# Side-chain changes in a minibinder against an excinuclease subunit

The target comes from the nuclease subunit of the Synechocystis excinuclease complex.

Target sequence: MADSLPDLADLTPLPFLTTAGTIDPSYEKRIGVYAIFDQHQTLQYVGYSRNLAISLLQHLVRQPDHCHGLKVHTVDRPDRQLLVQIQNHWLTGQFPPGNGSEAKLWSESINVQDYWTAAEATTVAKSEEGDKPKLLKKIARRLEAEILAKLEARGVRQQIRFNPKLKEQGLLDVT

Starting minibinder, 64 residues: SYREAVGLTREEWEQMRALERQGPPYTPEEQRQRRRFIEARQRAARAAYGDDDAFFDSHARRRQ

Predicted complex (target, then binder):
Amino acid sequence: MADSLPDLADLTPLPFLTTAGTIDPSYEKRIGVYAIFDQHQTLQYVGYSRNLAISLLQHLVRQPDHCHGLKVHTVDRPDRQLLVQIQNHWLTGQFPPGNGSEAKLWSESINVQDYWTAAEATTVAKSEEGDKPKLLKKIARRLEAEILAKLEARGVRQQIRFNPKLKEQGLLDVT
Amino acid sequence: SYREAVGLTREEWEQMRALERQGPPYTPEEQRQRRRFIEARQRAARAAYGDDDAFFDSHARRRQ
């Protein structure tokens, strides 16, 4: 009878953002397993992290249209085996897109090549190699503006800074 | 491609997408297929993003 795992159904549904428009600062340096839901309360991703605040921010910027609800179970120690066990328990009978075909979009830095227009792709393809970093940076800045506008319209008030060193590589990430 | 990085054939990939579109509830056969696909994704992520002996996040890439 000892060590039953927490059930996802028993956890309190929380908004993804606090009423102040931020990721809850109490998640800083906290360890746990989390489930992310969209605006229709459909499960999108189950993950685990040793710093929930950083991970939730990464998901927010990578999937700005799909991070609306949250369930969290924190633990005191970074026991990866336990975290994986809880993750698998919550995934039983579920197939959220972030743990399947959309896993790249949830798990990796934003790559502008996944979002650029045909015109942008053509411009980069026709450019000299020495010019490509500048073109990629311009595209990354356009996508950054679009993401930040979406988040502002949702009421996000947390300051979000994308790593400027990644933009010349055509990447966006907060770390 | 991402499918290749996870180690799935095109047929397996399409089966996975069909299960995602269908959603729960799943038959026992579908449960086994679903579990297989999720485990394949988890193995690929661990191979790509974390070291084998240290705690690491399920999703985040480490920055150097």
């Amino acid at each position: 009878m000892a060590d039953s795992l927490p059930d996802l159904a028993d956890l309190t549904p929380l908004p993804f953002l606090t009423t102040a428009g931020t990721i809850d600062p109490s998640y800083e340096k906290r360890i746990g397993v989390y489930a992310i839901f969209d605006q229709h309360q459909t499960l999108q991703y189950v993950g685990y992290s040793r710093n929930l605040a950083i991970s939730l921010l990464q998901h927010l910027v990578r999937q700005p249209d799909h991070c609306h609800g949250l369930k969290v179970h924190t633990v005191d120690r970074p026991d990866r085996q336990l975290l994986v066990q809880i993750q698998n328990h919550w995934l039983t009978g579920q197939f959220p897109p972030g743990n399947g075909s959309e896993a790249k979009l949830w798990s990796e830095s934003i790559n502008v090549q996944d979002y650029w227009t045909a015109a942008e792709a053509t411009t980069v393809a026709k450019s000299e190699e020495g010019d490509k970093p500048k073109l990629l940076k311009k595209i990354a800045r356009r996508l950054e503006a679009e993401i930040l506008a979406k988040l502002e319209a949702r009421g996000v008030r947390q300051q979000i800074r994308f790593n400027p060193k990644l933009k010349e590589q055509g990447l966006l990430d907060v770390t | 491609s991402y499918r290749e990085a996870v180690g799935l054939t095109r047929e397996e990939w399409e089966q996975m997408r069909a299960l995602e579109r269908q959603g729960p509830p799943y038959t026992p056969e579908e449960q086994r297929q679903r579990r297989r696909f999720i485990e394949a994704r988890q193995r690929a992520a661990r191979a790509a993003y974390g070291d084998d002996d240290a705690f690491f996040d399920s999703h985040a890439r480490r920055r150097q």

All structures and binding outcomes here come from computation, not measurement.

The binder has three helices and a tail. Its second and third helices gather around a target loop bearing Phe95, Gly100 and Ser101. In the tail, binder Ser58 pairs backbone to backbone with a target strand at Tyr48, while binder Phe56 rests against target Arg80.

## Round 1: D52S

As a result of D52S, predicted affinity decreases. Binder Asp52, in the tail, only grazes target Arg80, and the serine variant cannot be placed reliably. Losing a negative charge near that arginine may matter, but this is an inference. Asp52 stays.

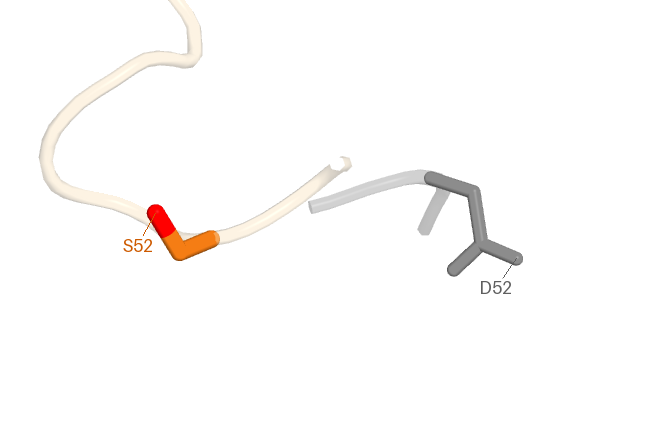
D52S laid onto the earlier pose, with the old side chain gray, the new one orange, and no target residue (blue in close-ups) near enough to draw. Throughout, dashed lines are the polar contacts of just the one model drawn; the text counts only contacts that most of the models share.

## Round 2: A5R/A54S

Let's talk about A5R/A54S. The pair is predicted to help binding. Neither alanine has a steady partner on the target. Arg5, on the binder's first helix, now forms a salt bridge with target Glu108, while Ser54 in the tail just brushes target Arg50. The charge pairing is a plausible contributor, but neither change is tested alone. Both carry forward.

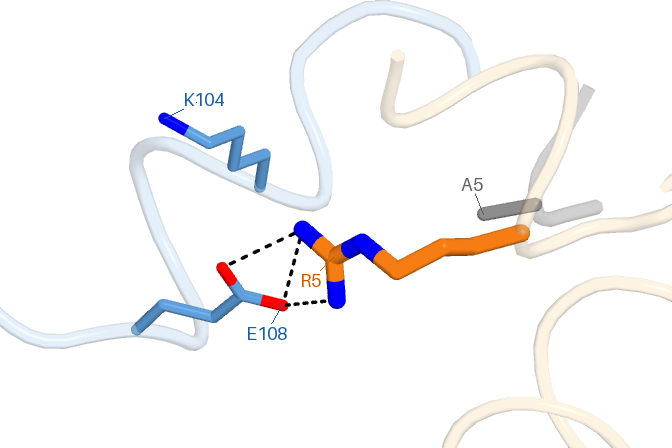
A5R with target Lys104 and Glu108.

## Round 3: F55D

According to the structural model, F55D sharply decreases binding. In the binder's tail, Phe55 has only a glancing contact with target Arg50, whereas aspartate makes a salt bridge and a backbone hydrogen bond to target Arg80. Elsewhere, however, binder Leu19 leaves target Phe95, and target Ser101 loses packing from binder Met16 and a hydrogen bond from Glu20. The local gain seems to come at the second helix's expense, and the change is dropped.

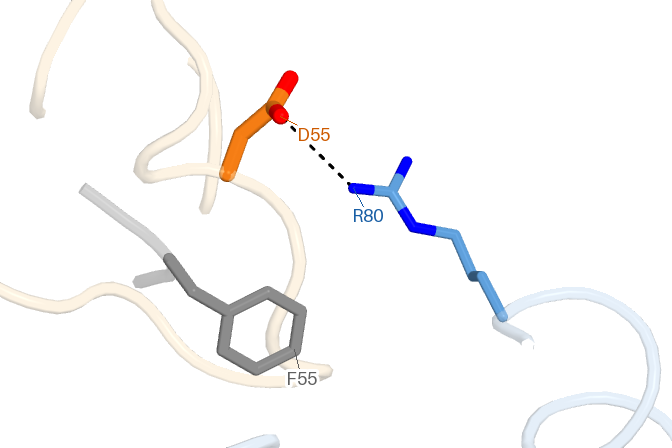
F55D with target Arg80, the old binder laid onto the new pose.

## Round 4: F55E

The binder bearing F55E is predicted to stick far worse than the best design so far. The light contact of Phe55 with target Arg50 hardly explains this, and the variant has no dependable pose to inspect. Both acids fare badly, suggesting that the position dislikes negative charge or benefits from the ring. Phe55 stays.

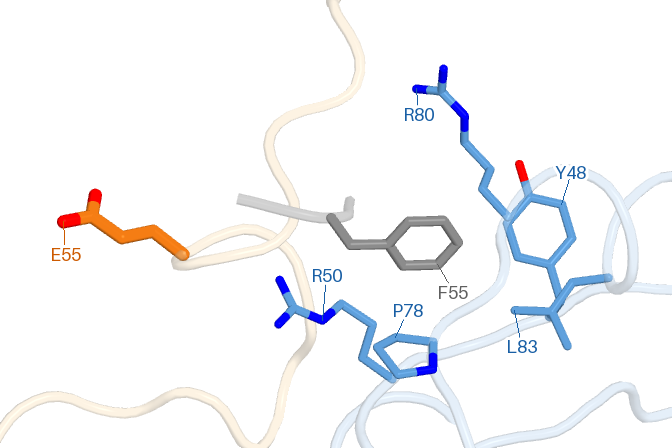
F55E laid onto the earlier pose, with target Tyr48, Arg50, Pro78, Arg80 and Leu83.

## Round 5: R34A

In the model, the R34A variant looks like a better binder than the best design so far. Arg34, on the binder's third helix, hydrogen-bonds to the target backbone at Leu91 and Gln94 and lies against Thr92 and Phe95. Alanine keeps only the Phe95 contact. Meanwhile binder Gln31 reaches target Gly93, binder Phe56 meets target Ser49, and binder Phe55 gains a backbone hydrogen bond to target Arg80. A small side chain may let the whole binder settle more comfortably. R34A carries forward.

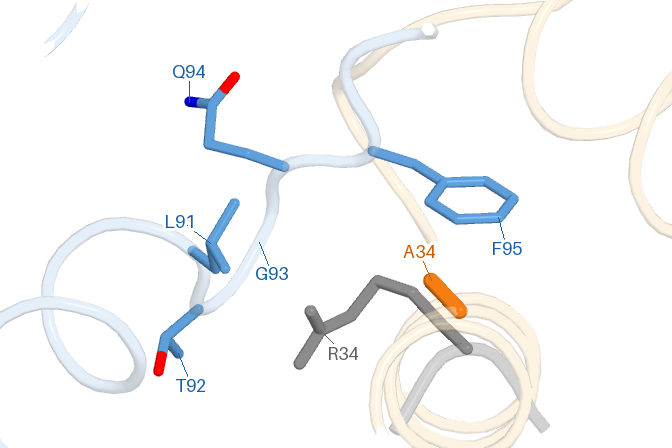
R34A with target Leu91 through Phe95.

## Round 6: E20R

With E20R, computed affinity falls steeply. Glu20, on the binder's second helix, fits against target Phe95, Gly100 and Ser101, hydrogen-bonding to both the backbone and side chain of that serine. Arginine is longer and donates hydrogen bonds where glutamate accepts them, so it probably cannot fill this role, although its pose is too uncertain to tell. Glu20 stays.

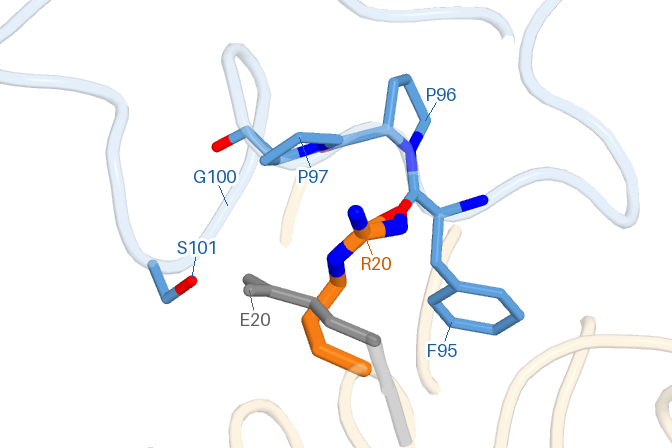
E20R with target Phe95, Pro96, Pro97, Gly100 and Ser101.

## Round 7: H59Y

Let's talk about H59Y. It doesn't change predicted binding. The binder's His59, in the tail, hydrogen-bonds to target Ser55 and Gln58. Tyrosine instead leans on target Ile54, Gln58 and Thr175. The pose shifts, gaining backbone hydrogen bonding at target Tyr48 and Asn88 and losing some at Arg80. The exchanges appear to cancel, and histidine stays.

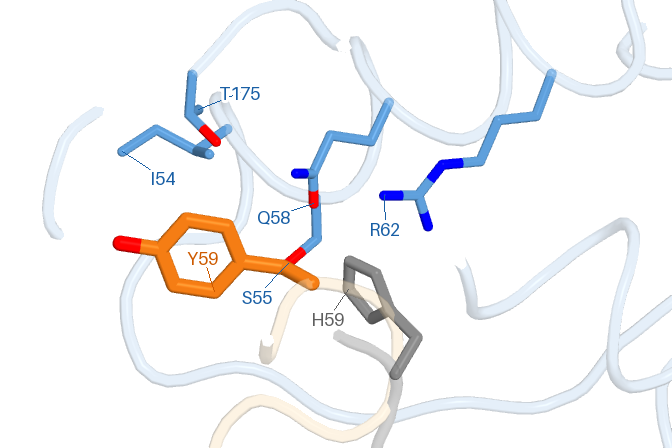
H59Y with target Ile54, Ser55, Gln58, Arg62 and Thr175, the old binder laid onto the new pose.

## Round 8: D52E

According to the structural model, D52E leaves binding about the same. Binder Asp52 by now makes a backbone hydrogen bond to target Arg80. Glutamate forms a salt bridge with target Arg50 instead, but the pose moves and binder Phe56 loses target Ser49 and Pro78. Set beside D52S, this suggests that negative charge is useful here at either length. Asp52 stays.

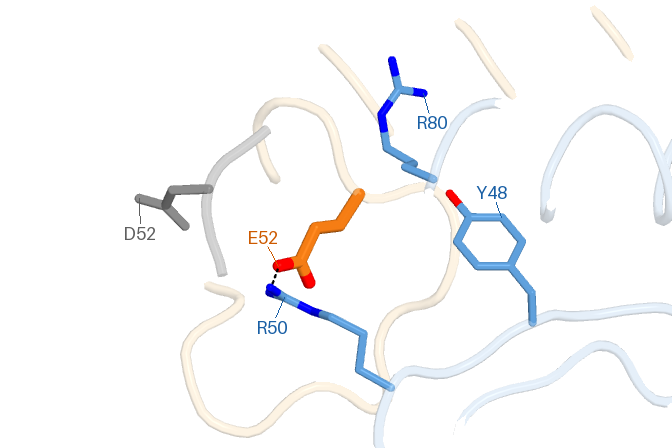
D52E with target Tyr48, Arg50 and Arg80, the old binder laid onto the new pose.

## Round 9: Y26S

The binder bearing Y26S is expected to hold the target far less well than the best design so far. Tyr26, in the loop between the binder's second and third helices, covers target Gly93, Gln94 and Phe95. Serine makes no lasting contact. Despite some new packing nearby, hydrogen bonds also vanish from binder Arg41 to target Ser107 and from binder Tyr49 to target Glu108. The penalty may reflect this wider disturbance. Tyr26 stays.

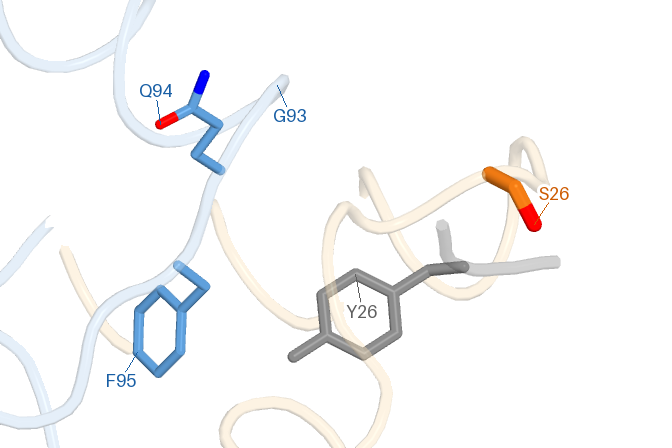
Y26S with target Gly93, Gln94 and Phe95.

## Round 10: R41V

The R41V variant looks, by prediction, like a stronger binder than the best design so far. Arg41, on the binder's third helix, touches target Ala103 and hydrogen-bonds to Ser107. Valine nestles against target Asn99 and Gly100, and binder Tyr49 gains packing on target Ser107. A compact nonpolar group plausibly fits this target loop better than a long charged one. R41V carries forward.

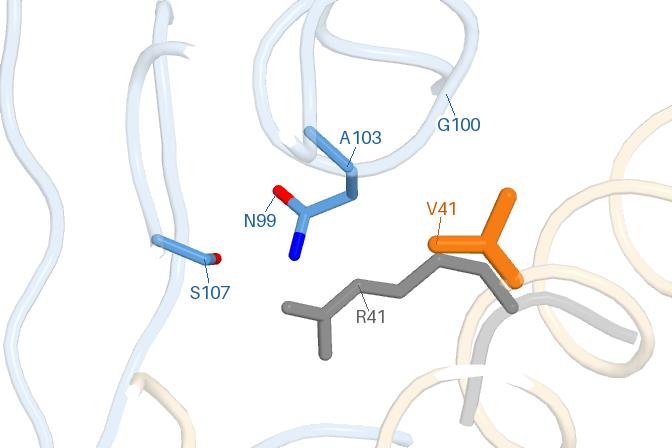
R41V with target Asn99, Gly100, Ala103 and Ser107.

## Round 11: R62M

After R62M, predicted affinity holds. The binder's Arg62, near the end of the tail, scarcely reaches target Thr175, and methionine rests on target Asp173 instead. Trading one peripheral contact for another seems to offer little, so the change is not kept.

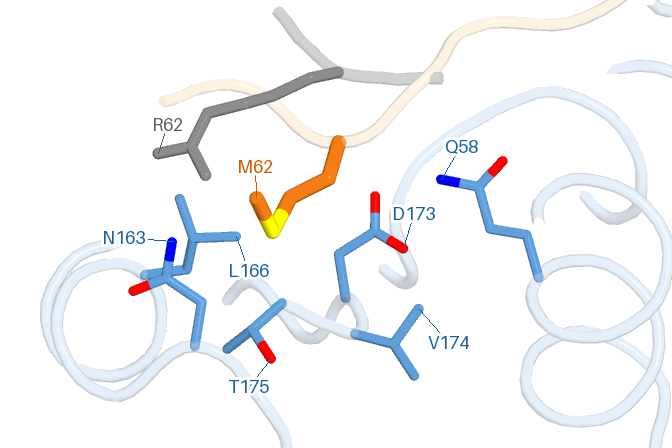
R62M with target residues including Asp173 and Thr175.

## Round 12: R17L

Now consider R17L. It makes no clear difference to modelled binding. Arg17, on the binder's second helix, touches and hydrogen-bonds to target Ser101, which leucine merely skims. The bond appears dispensable, perhaps because binder Glu20 already engages that serine. Arg17 stays.

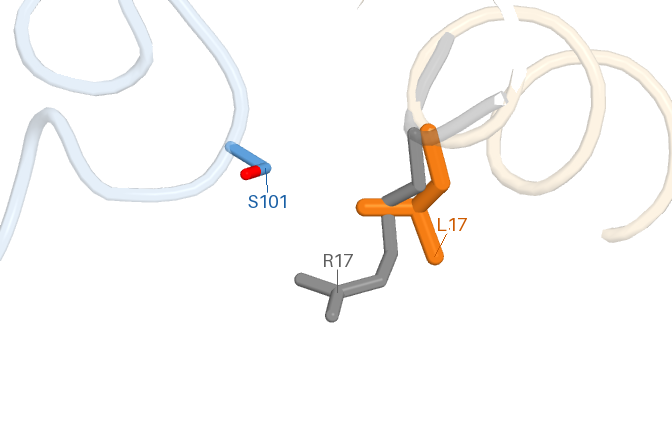
R17L with target Ser101.

## Round 13: A34G

According to the structural model, A34G leaves binding essentially unaffected. Binder Ala34 sits against target Phe95, which glycine hardly reaches. Binder Met16 and Glu20 also lose that ring, while Glu20 picks up target Pro97. Alanine stays, but the tie suggests that its advantage over arginine lies more in small size than in its methyl contact.

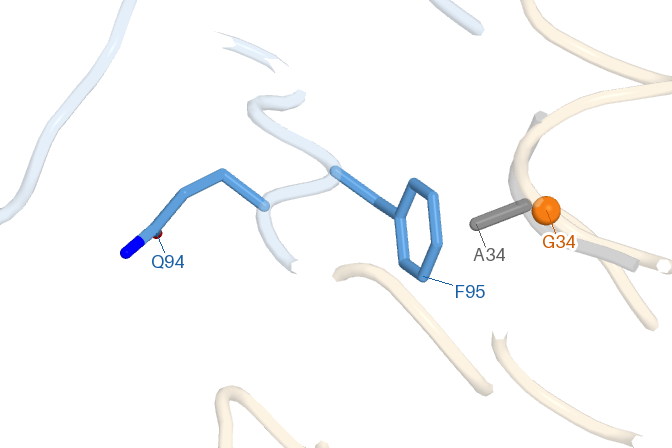
A34G with target Gln94 and Phe95.

## Round 14: Y2F/Q64Y

The binder bearing Y2F/Q64Y is predicted to stick about as well as the best design so far. On the first helix, Phe2 meets target Ala103 and Lys104 just as tyrosine does, without needing the hydroxyl. At the binder's tip, Tyr64 gives up glutamine's contact with target Glu108 and its hydrogen bond to Ser109. The separate effects are unknown, and neither change is kept.

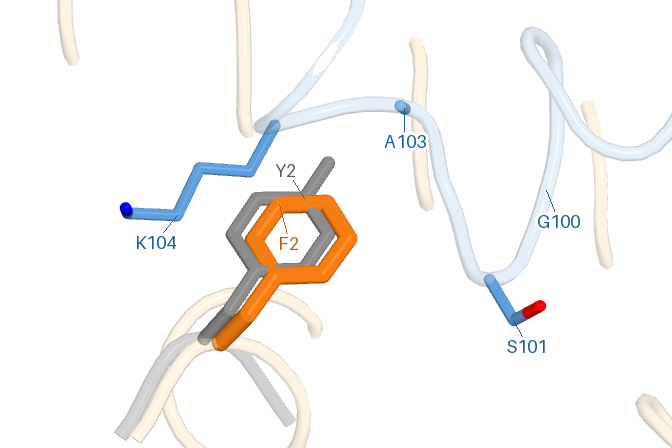
Y2F with target Gly100, Ser101, Ala103 and Lys104.

## Round 15: R62E

As modelled, the R62E variant looks neither better nor worse than the best design so far. Where binder Arg62 grazes target Thr175, glutamate hydrogen-bonds to target Asn163 and lies against Leu166, Asp173 and Thr175. Losses may offset this: binder Tyr49 leaves target Ser107, and binder Arg61 loses its backbone hydrogen bond to target Gln58. Arginine stays.

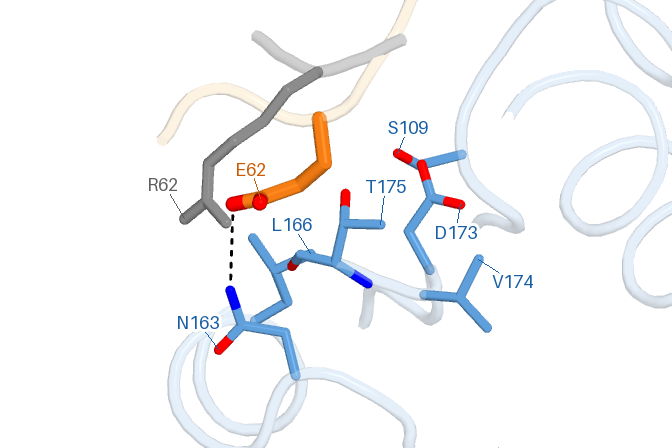
R62E with target residues including Asn163, Leu166, Asp173 and Thr175.

## Round 16: Y26R

With Y26R, computed affinity holds steady. Arginine loses the tyrosine's contacts with target Gly93, Gln94 and Phe95, while neighboring binder Pro25 takes up the first two. Serine loses the same direct contacts and fares far worse, so the missing ring alone cannot explain that result. Compensation by Pro25 may matter, as may R41V, which is absent from the serine variant. Tyr26 stays.

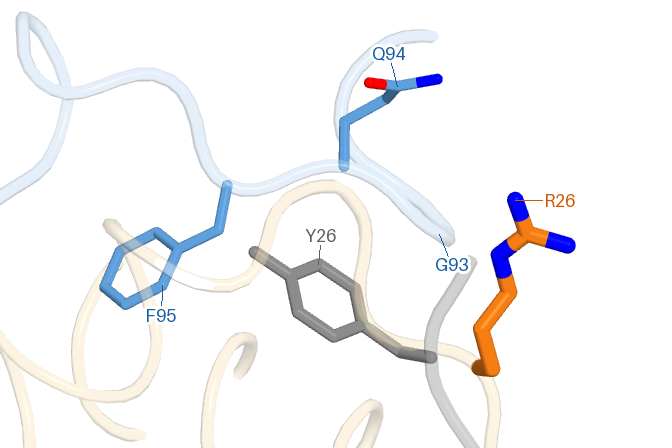
Y26R with target Gly93, Gln94 and Phe95.

## Round 17: F56W

Let's turn to F56W. It leaves predicted binding about where it is. In the binder's tail, both rings contact target Arg50, Pro78, Arg80 and Leu83. Tryptophan adds target Tyr48 and Asp79 but gives up Ser49. Binder Phe55 also loses its backbone hydrogen bond to target Arg80, and binder Arg61 approaches the like-charged target Arg50. The patch seems to accept a larger ring without rewarding it. Phe56 stays.

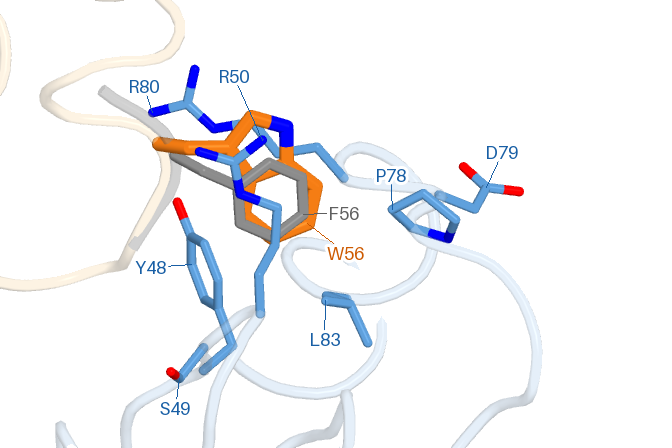
F56W with target Tyr48, Ser49, Arg50, Pro78, Asp79, Arg80 and Leu83.

## The design with A5R/R34A/R41V/A54S

The best design overall carries A5R/R34A/R41V/A54S. It is predicted to bind far better than the start, with a confidently modelled interface.

Final sequence: SYRERVGLTREEWEQMRALERQGPPYTPEEQRQARRFIEAVQRAARAAYGDDDSFFDSHARRRQ

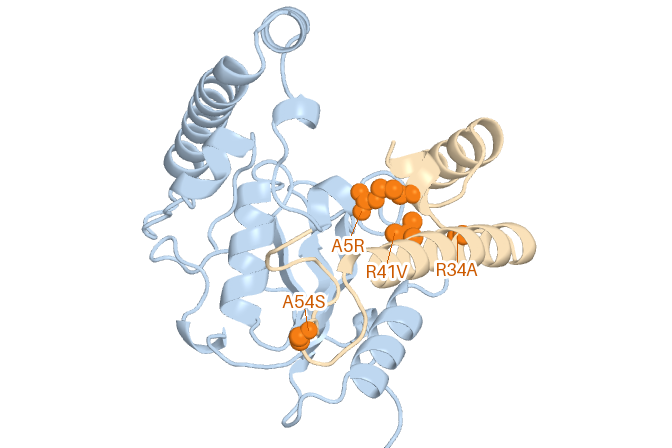
The final complex, with the target pale blue, the binder pale orange and the changed side chains as orange spheres.

## What this target wants from a binder

The predictions favor a nonpolar cradle for target Phe95, supplied by binder Met16, Leu19, Tyr26, Phe37 and Ile38, alongside a glutamate at binder position 20 to accept hydrogen bonds from target Ser101. On the third helix they prefer a small residue at 34 and a compact nonpolar one at 41, even over arginines that make hydrogen bonds. Binder Arg5, facing target Glu108, is favored together with Ser54.

In the tail, the favored models pair binder Ser58 with the target strand and keep an acid at 52, phenylalanine at 55 and an aromatic ring at 56. The alternatives tried at binder positions 17, 59 and 62 make little difference. The predictions argue against acids at 55, arginine at 20, and serine at 26 or 52.